Recognition of a UspA domain by a minibinder

An exposed β-strand edge beside a helix poses two chemical problems at once: its backbone needs hydrogen-bond partners, and the side chains around it need a complementary surface. Such a site occurs on the UspA domain-containing protein from Ilumatobacter, approached here with an 85-residue minibinder.

Target sequence: MKLLIGVDDSQESRHAIDVAFEFFGTDADYTVMSIGETRPVFSTGFAGGTFASAVDLTESFDAAHQAALELARDAAASLPVDAEVNAHVGHPGVELCEAAAELEAAAVVIGSHDKNAWERLLHPSIGRYLVDNAPCPVIVVR

Starting binder: MSIAEILKEIVKKLIKYPTVLAIEYSDDYLEIRVRKNGKYYILEFERDGDDFTLSRYTDDDLDAEVYVSSDDAVEAALEFLEEDE

Structure prediction before any mutation:
């Protein structure tokens, strides 16, 4: 059984990893994946405004990918078994769905912040995107 | 058997069914989203004191089935997932 665990830099993600291992134990193959977001590196432009140059955008993508990779590695270290580590830059829902398909994952596990009753009816959370689009069941841990 | 052990067994069993779309878990609450024969269902396990309540909903119908013991609630959910329609 292959499990994909989506993580960010939150206690909810650490809790989700713990719950996933509690549920599936050593019989599952774990892949821990983090999705990075880009932040423009601001520089003084000729026009006096702020904007990242093409080189700055490339460096921002590389930094986001490295930060995501370090985060996934750190999260995977909390598992008492070896896990695959992966990182992508982009929309978390899209990237997790694509990774789940490539892995032929049996499930995607994510953590979620506490939600009021309104969030069961509201869009667009990452969890809702995954439920609607993933090729496998989604486990949301609160 | 503890609540966590019961919910753990439910999750492991449910993930095998192709009709299960999503599972939402917290310490004393489990929600399973199911699609069977073009209809969408929500199975909801919620602790009520020393008992579980199992509720089953559809998009248009909020009727609930309540079970007074954890074993009965688990059995009812598994029977629902195994039914043909």
């Amino acid at each position: 059984m292959k499990l994909l665990i989506g993580v960010d830099d939150s206690q909810e993600s650490r809790h989700a990893i713990d719950v996933a291992f509690e549920f599936f134990g050593t019989d599952a193959d774990y892949t821990v994946m983090s999705i990075g977001e880009t932040r423009p590196v601001f520089s003084t432009g000729f026009a006096g405004g702020t904007f990242a140059s093409a080189v700055d955008l490339t460096e921002s993508f590389d930094a986001a990918h490295q930060a995501a990779l370090e985060l996934a590695r750190d999260a995977a270290a909390s598992l008492p078994v070896d896990a695959e580590v992966n990182a992508h830059v982009g929309h978390p829902g899209v990237e997790l769905c694509e990774a789940a398909a490539e892995l032929e994952a049996a499930a995607v596990v994510i953590g979620s912040h506490d939600k009021n009753a309104w969030e069961r009816l509201l869009h667009p959370s990452i969890g809702r995107y995954l439920v609607d689009n993933a090729p496998c069941p989604v486990i949301v841990v609160r | 058997m503890s609540i966590a052990e019961i919910l753990k067994e439910i999750v492991k069993k449910l993930i095998k069914y192709p009709t299960v779309l999503a599972i939402e878990y917290s310490d004393d609450y489990l929600e399973i989203r199911v699609r069977k024969n073009g209809k969408y269902y929500i199975l909801e396990f919620e602790r009520d004191g020393d008992d579980f309540t199992l509720s089953r909903y559809t998009d248009d119908d909020l009727d609930a089935e309540v079970y007074v013991s954890s074993d009965d609630a688990v059995e009812a959910a598994l029977e629902f997932l195994e039914e043909d329609e």

The target's strand runs from Pro137 to Val141, followed by Arg142, while nearby helices present Val19, Glu22, Phe23, Phe24 and Val131. All structures and binding outcomes here come from computation, not laboratory measurement. Every edit is to the binder, and each step modifies the running best, initially the starting design.

1. With tryptophan in place of both Lys8 and Val20, aspartate in place of Lys12 and valine in place of Tyr25, the binder is predicted to be far inferior. Beforehand, both lysines and the tyrosine rest against target Phe23, and Val20 grazes target Pro137. The variant cannot be placed reliably on the target. Disturbing so much of the surface around Phe23 is a plausible cause, but no single edit can be blamed, and all are discarded.

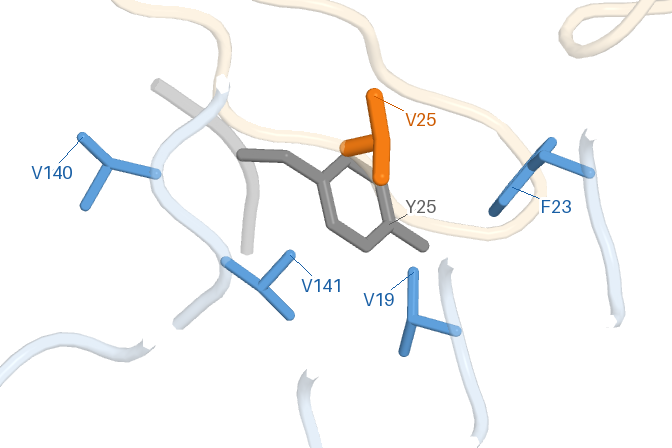
Valine (orange) in place of binder Tyr25 (gray), with target Val19, Phe23, Val140 and Val141 (blue). These views use one predicted model apiece and draw its polar contacts as dashes; the text counts only contacts that most of the models share.

2. Valine in place of Ile23 gives a binder expected to bind about as strongly as the running best. Either residue, on the binder's first strand, forms backbone hydrogen bonds with target Val138 and Val140 and lies against Ile139. Both are β-branched and suit a strand, so isoleucine's extra carbon appears dispensable. Ile23 stays.

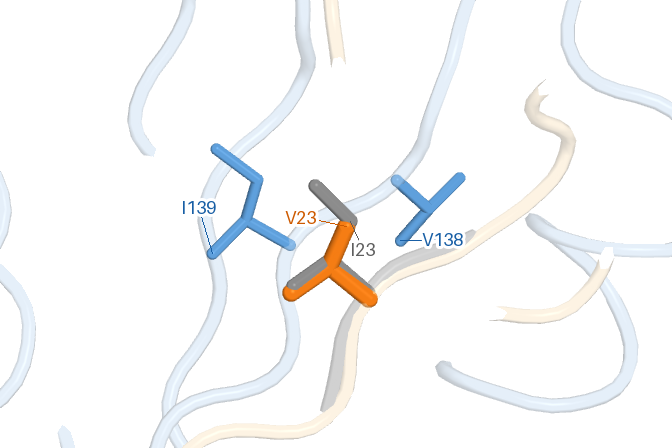
Valine in place of binder Ile23, with target Val138 and Ile139.

3. Glutamate in place of Lys8, set against the running best, is computed to be far worse. From the binder's first helix, lysine lies along target Glu22 and Phe23 and donates a hydrogen bond to the Glu22 backbone. The variant yields no trustworthy bound structure. A carboxylate cannot donate that bond and probably repels the target's glutamate. The edit is dropped.

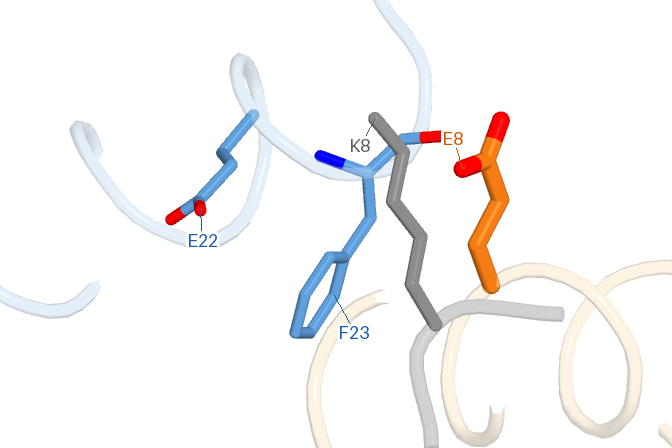
Glutamate in place of binder Lys8, with target Glu22 and Phe23.

4. The form with arginine in place of Lys8 is modelled to grip the target about as tightly as the running best. Arginine reproduces lysine's hydrogen bond and its contacts with target Glu22 and Phe23, suggesting that either long, positive side chain serves. Lys8 stays.

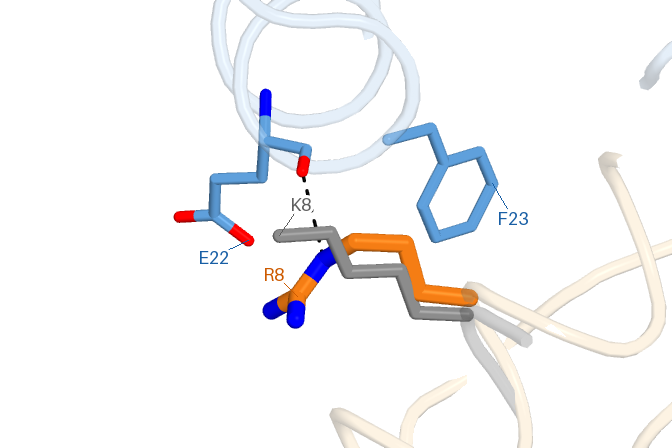
Arginine in place of binder Lys8, with target Glu22 and Phe23.

5. With arginine in place of Lys8, glycine in place of Glu24, asparagine in place of Tyr25 and methionine in place of Tyr29, the binder is predicted to be inferior. Glycine forfeits the salt bridge to target Arg142. Asparagine keeps the backbone pairing but no longer reaches target Val19, arginine retains only target Phe23, and methionine makes no lasting contact. The losses along the strand may explain the decline, though the step does not isolate them. No edit is kept.

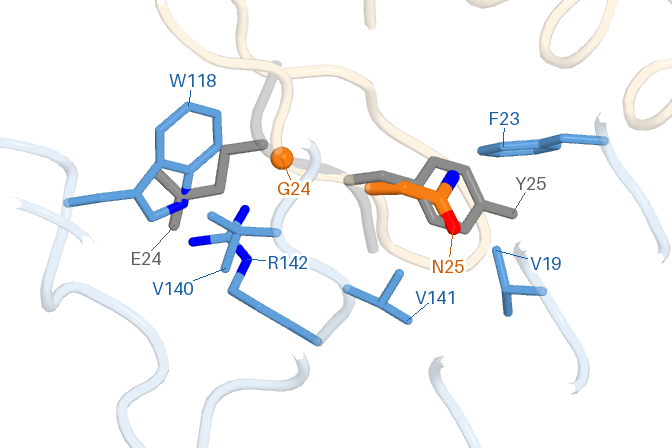
Asparagine in place of binder Tyr25 and glycine in place of Glu24, with target residues including Val19, Phe23 and Arg142.

6. Glutamate in place of Tyr29 gives a binder expected to bind more strongly than the running best. The tyrosine, on the second strand, only brushes target Arg120, and the glutamate has no consistent partner in this model. Elsewhere, binder Ile15 gains target Ile139, and binder Leu21 takes over from Ala22 against target Val131. Direct contacts do not explain the gain, although attraction to the target's arginines may contribute. This design becomes the running best.

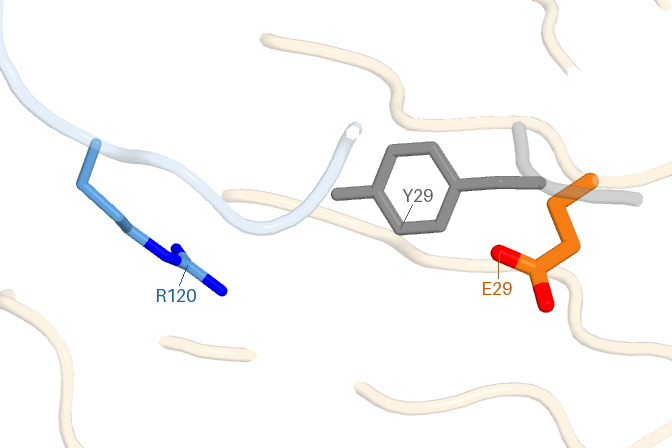
Glutamate in place of binder Tyr29, with target Arg120.

7. Glutamate in place of Ala22, compared with the running best, is computed to be roughly equivalent. The alanine, on the first strand, skims target Val131 and Val138, whereas glutamate lies against Val131 and Val140. The added contact may be offset by the cost of bringing a charge among nonpolar groups. Ala22 stays.

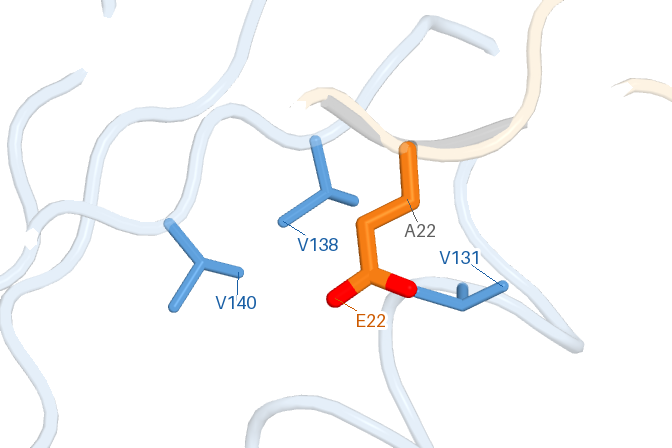
Glutamate in place of binder Ala22, with target Val131, Val138 and Val140.

8. The form with leucine in place of both Lys8 and Tyr57, valine in place of Ile23 and arginine in place of Glu44 is modelled to grip far less tightly. Leu8 still meets target Phe23 but loses Glu22, hydrogen bond included. Val23 preserves the strand pairing, and binder positions 44 and 57 have no regular target contact before or after. Losing the positive charge at position 8 is a reasonable but unproven cause. The set is rejected.

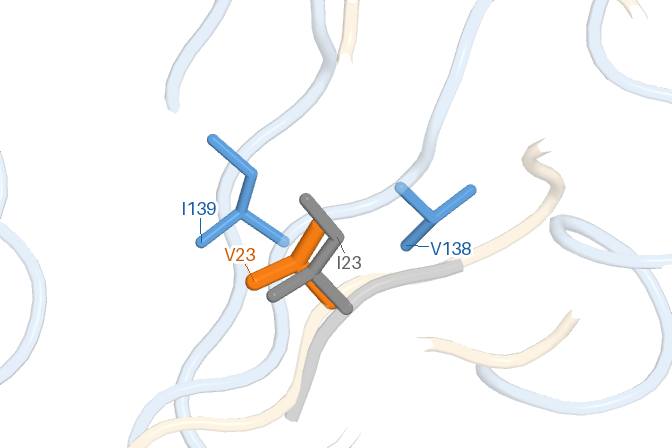
Valine in place of binder Ile23, with target Val138 and Ile139.

9. With valine in place of Ile42, the binder is predicted to be about equivalent. Neither residue, on the third strand, holds a contact with the target, and the fold seems to tolerate the small trim. The running best is unchanged.

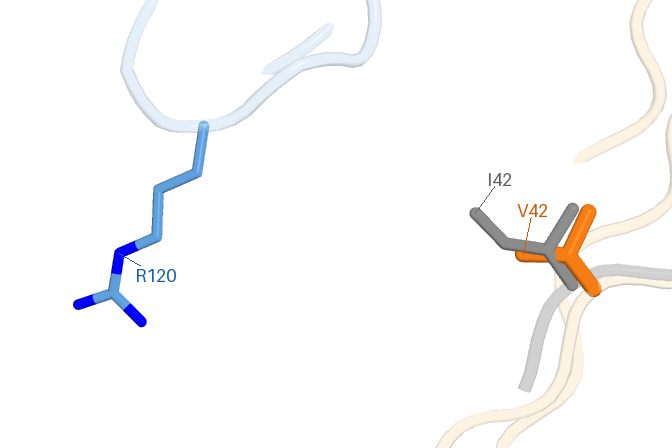
Valine in place of binder Ile42, with target Arg120.

10. Isoleucine in place of Leu21, glutamate in place of Ala22, phenylalanine in place of Tyr25 and alanine in place of Ile42 give a binder expected to bind far more weakly. Phenylalanine keeps tyrosine's contacts, but target Val131 passes from binder position 21 to 22. The binder shifts, and its Ile15 loses target Ala107 and Pro137. Altered branching at position 21 or a gap left at 42 could be responsible. None of the edits is retained.

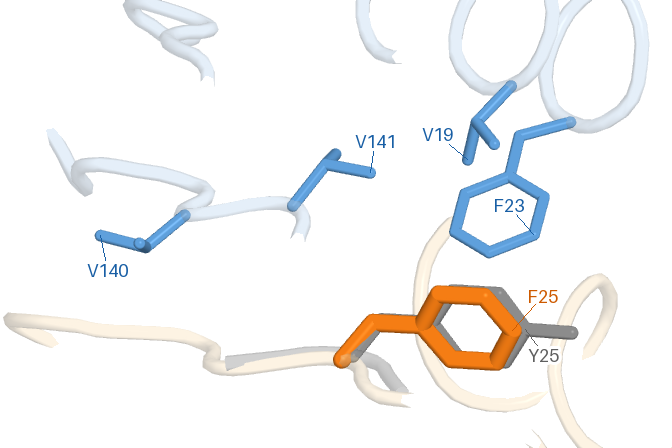
Phenylalanine in place of binder Tyr25, with target Val19, Phe23, Val140 and Val141.

11. Lysine in place of Ile15, set against the running best, is computed to be far worse. Isoleucine reaches from the first helix into a hydrophobic patch formed by target Phe24, Ala107, Pro137 and Ile139. Lysine keeps none of these contacts, and the binder sits differently on the target. The likely reason is the cost of stripping water from a charge where no counter-charge awaits it. Ile15 stays.

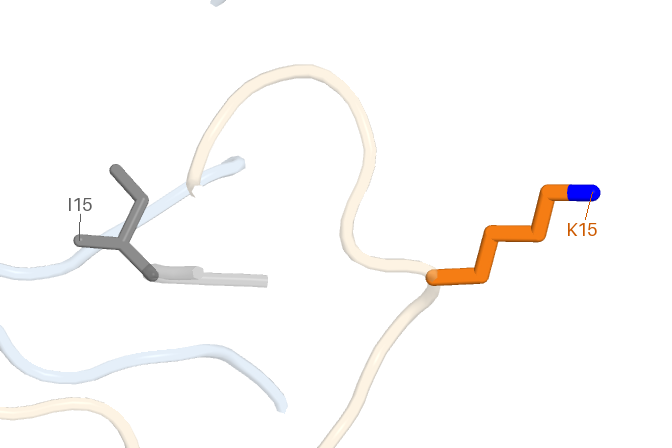
Lysine in place of binder Ile15, with the old binder laid onto the new pose and no target residue near enough to draw.

12. The form with lysine in place of Arg33 is modelled to grip about as tightly as the running best. Both side chains, on the second strand, merely graze target Val131, so conserving the charge at this peripheral position apparently changes little. Arg33 stays.

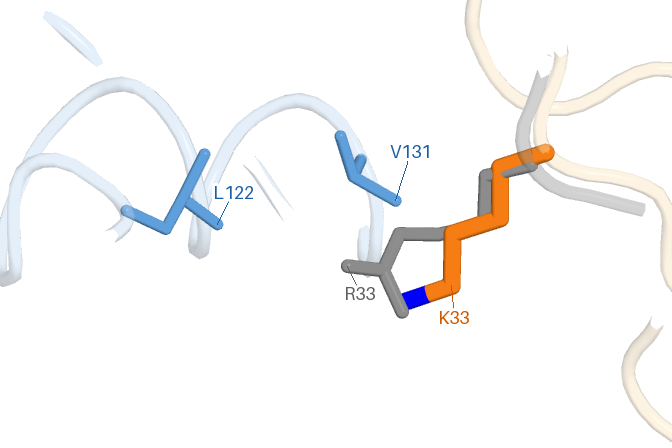
Lysine in place of binder Arg33, with target Leu122 and Val131.

13. With arginine in place of Lys8, threonine in place of Val11 and valine in place of both Ile23 and Arg56, the binder is predicted to be superior. Arg8 forms a salt bridge with target Glu22, replacing the hydrogen bond to its backbone. Thr11 keeps target Phe23 and adds Ile139, while binder Lys12 gains a hydrogen bond to the Phe23 backbone. Val23 maintains the pairing, and position 56 remains out of contact. A better-seated helix is a plausible explanation, but the edits at 8 and 23 are neutral alone in the starting design, and the others are not isolated. All four enter the new running best.

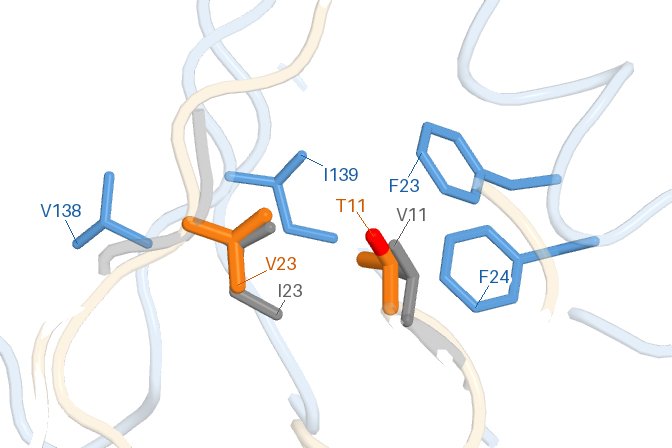
Valine in place of binder Ile23 and threonine in place of Val11, with target Phe23, Phe24, Val138 and Ile139.

14. Aspartate in place of Glu9, glutamate in place of Ala22 and valine in place of both Arg33 and Leu54 give a binder expected to bind far more weakly. Only position 22 engages the target, adding Val140 to its contacts with Val131 and Val138. Yet the binder shifts, its Thr11 leaves target Ile139, and its Glu29 loses a salt bridge to target Arg142 present in the running best. The other edits might act through the fold. All are discarded.

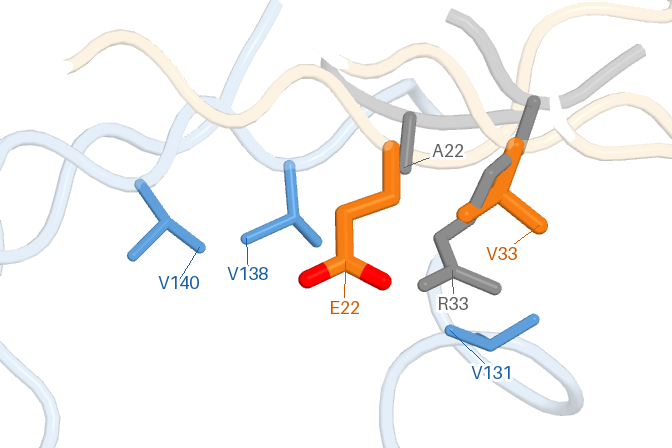
Glutamate in place of binder Ala22 and valine in place of Arg33, with target Val131, Val138 and Val140.

15. Arginine in place of Lys12, glycine in place of Leu21, leucine in place of Val23 and histidine in place of Tyr25 are together computed to be far worse than the running best. Arginine matches lysine's contacts and the backbone pairing survives, but histidine loses target Val19 and the binder moves. Glycine may also loosen the strand. Backbone hydrogen bonds alone seem insufficient, and the set is dropped.

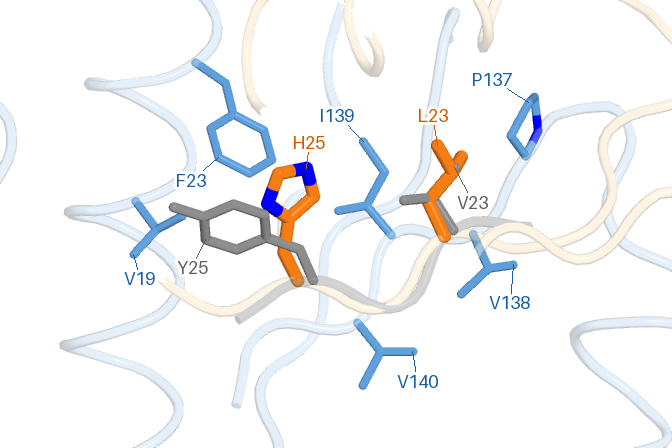
Histidine in place of binder Tyr25 and leucine in place of Val23, with target residues including Val19, Phe23 and Ile139.

16. The form with valine in place of Leu21 is modelled to grip far less tightly. The backbone bond to target Val138 persists, and binder Val23 gains target Ile139. The losses fall on the binder's helix: Thr11 leaves target Ile139, Lys12 loses its hydrogen bond, and Ile15 leaves target Phe24. Leucine may therefore position the helix in a way that a shorter, β-branched residue cannot. Leu21 stays.

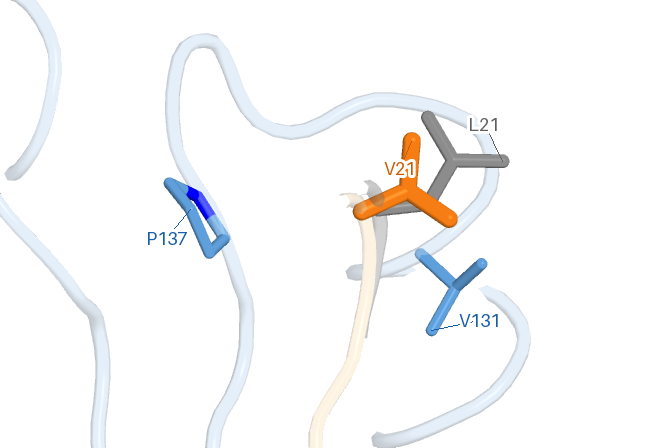
Valine in place of binder Leu21, with target Val131 and Pro137.

17. With phenylalanine in place of Ile15, tryptophan in place of Val20, isoleucine in place of Val23 and leucine in place of Tyr25, the binder is predicted to be far inferior. Beforehand, Ile15 covers target Phe24, Pro137 and Ile139, and Tyr25 covers target Val19 and Phe23. No dependable complex emerges afterwards, so crowding by the new rings near Pro137 is only a conjecture. The running best stands.

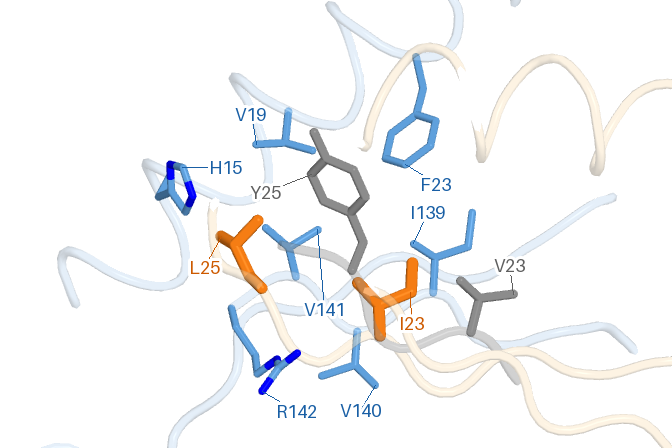
Leucine in place of binder Tyr25 and isoleucine in place of Val23, laid onto the earlier design's pose, with target residues including Val19, Phe23 and Ile139.

18. Glutamate in place of Ala22 gives a binder expected to bind far more weakly than the running best. Alanine now sits against target Val131 and Val138. Glutamate trades both for Val140, and binder Thr11 loses target Ile139. The same edit is neutral in step 7, which suggests that the fit reached in step 13 leaves less room for a long, charged side chain. Ala22 stays.

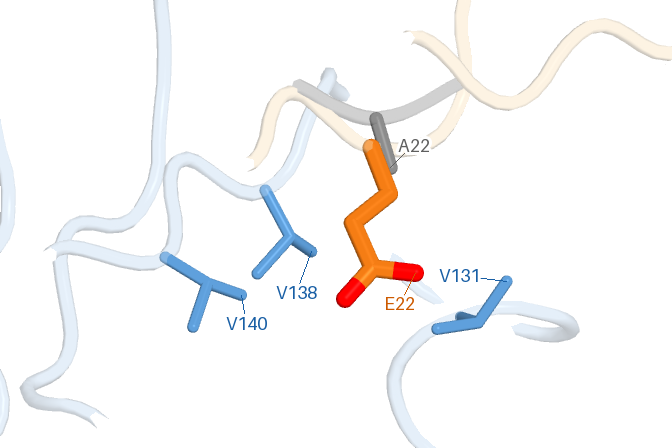
Glutamate in place of binder Ala22, with target Val131, Val138 and Val140.

The overall best is the design from step 13, carrying Arg8, Thr11, Val23, Glu29 and Val56. It is predicted to bind far better than the start, and its interface is modelled with confidence.

Final binder: MSIAEILREITKKLIKYPTVLAVEYSDDELEIRVRKNGKYYILEFERDGDDFTLSVYTDDDLDAEVYVSSDDAVEAALEFLEEDE

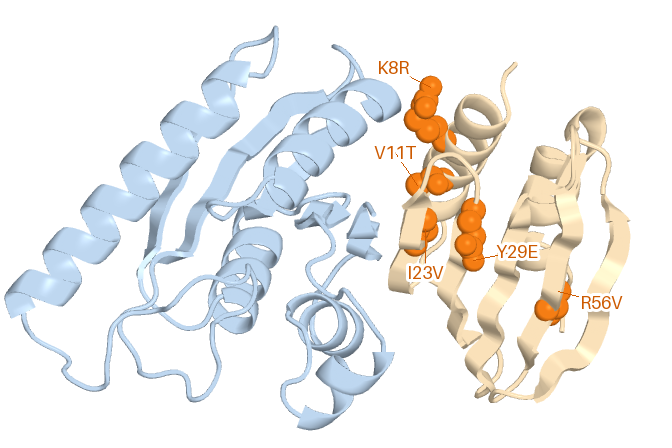
The final complex, with the target pale blue, the binder pale orange and side chains that differ from the start as orange spheres.

The predictions favor a binder whose strand pairs with target Val138, Val140 and Arg142 through the backbone at positions 21, 23 and 25. Along that strand they prefer leucine at 21, a small alanine at 22, valine or isoleucine at 23, and tyrosine at 25 to span target Val19 and Phe23. Glutamates at 24 and 29 complement target Arg142.

On the binder's helix, they favor lysine or arginine at 8 beside target Glu22, a compact residue at 11 and lysine at 12 against target Phe23, and isoleucine at 15 in the hydrophobic patch. Single edits argue most clearly against a negative charge at 8, lysine at 15, valine at 21 and, in the final setting, glutamate at 22. The preferences at 11, 12, 24 and 25 rest on modelled contacts and combined edits, and are less certain.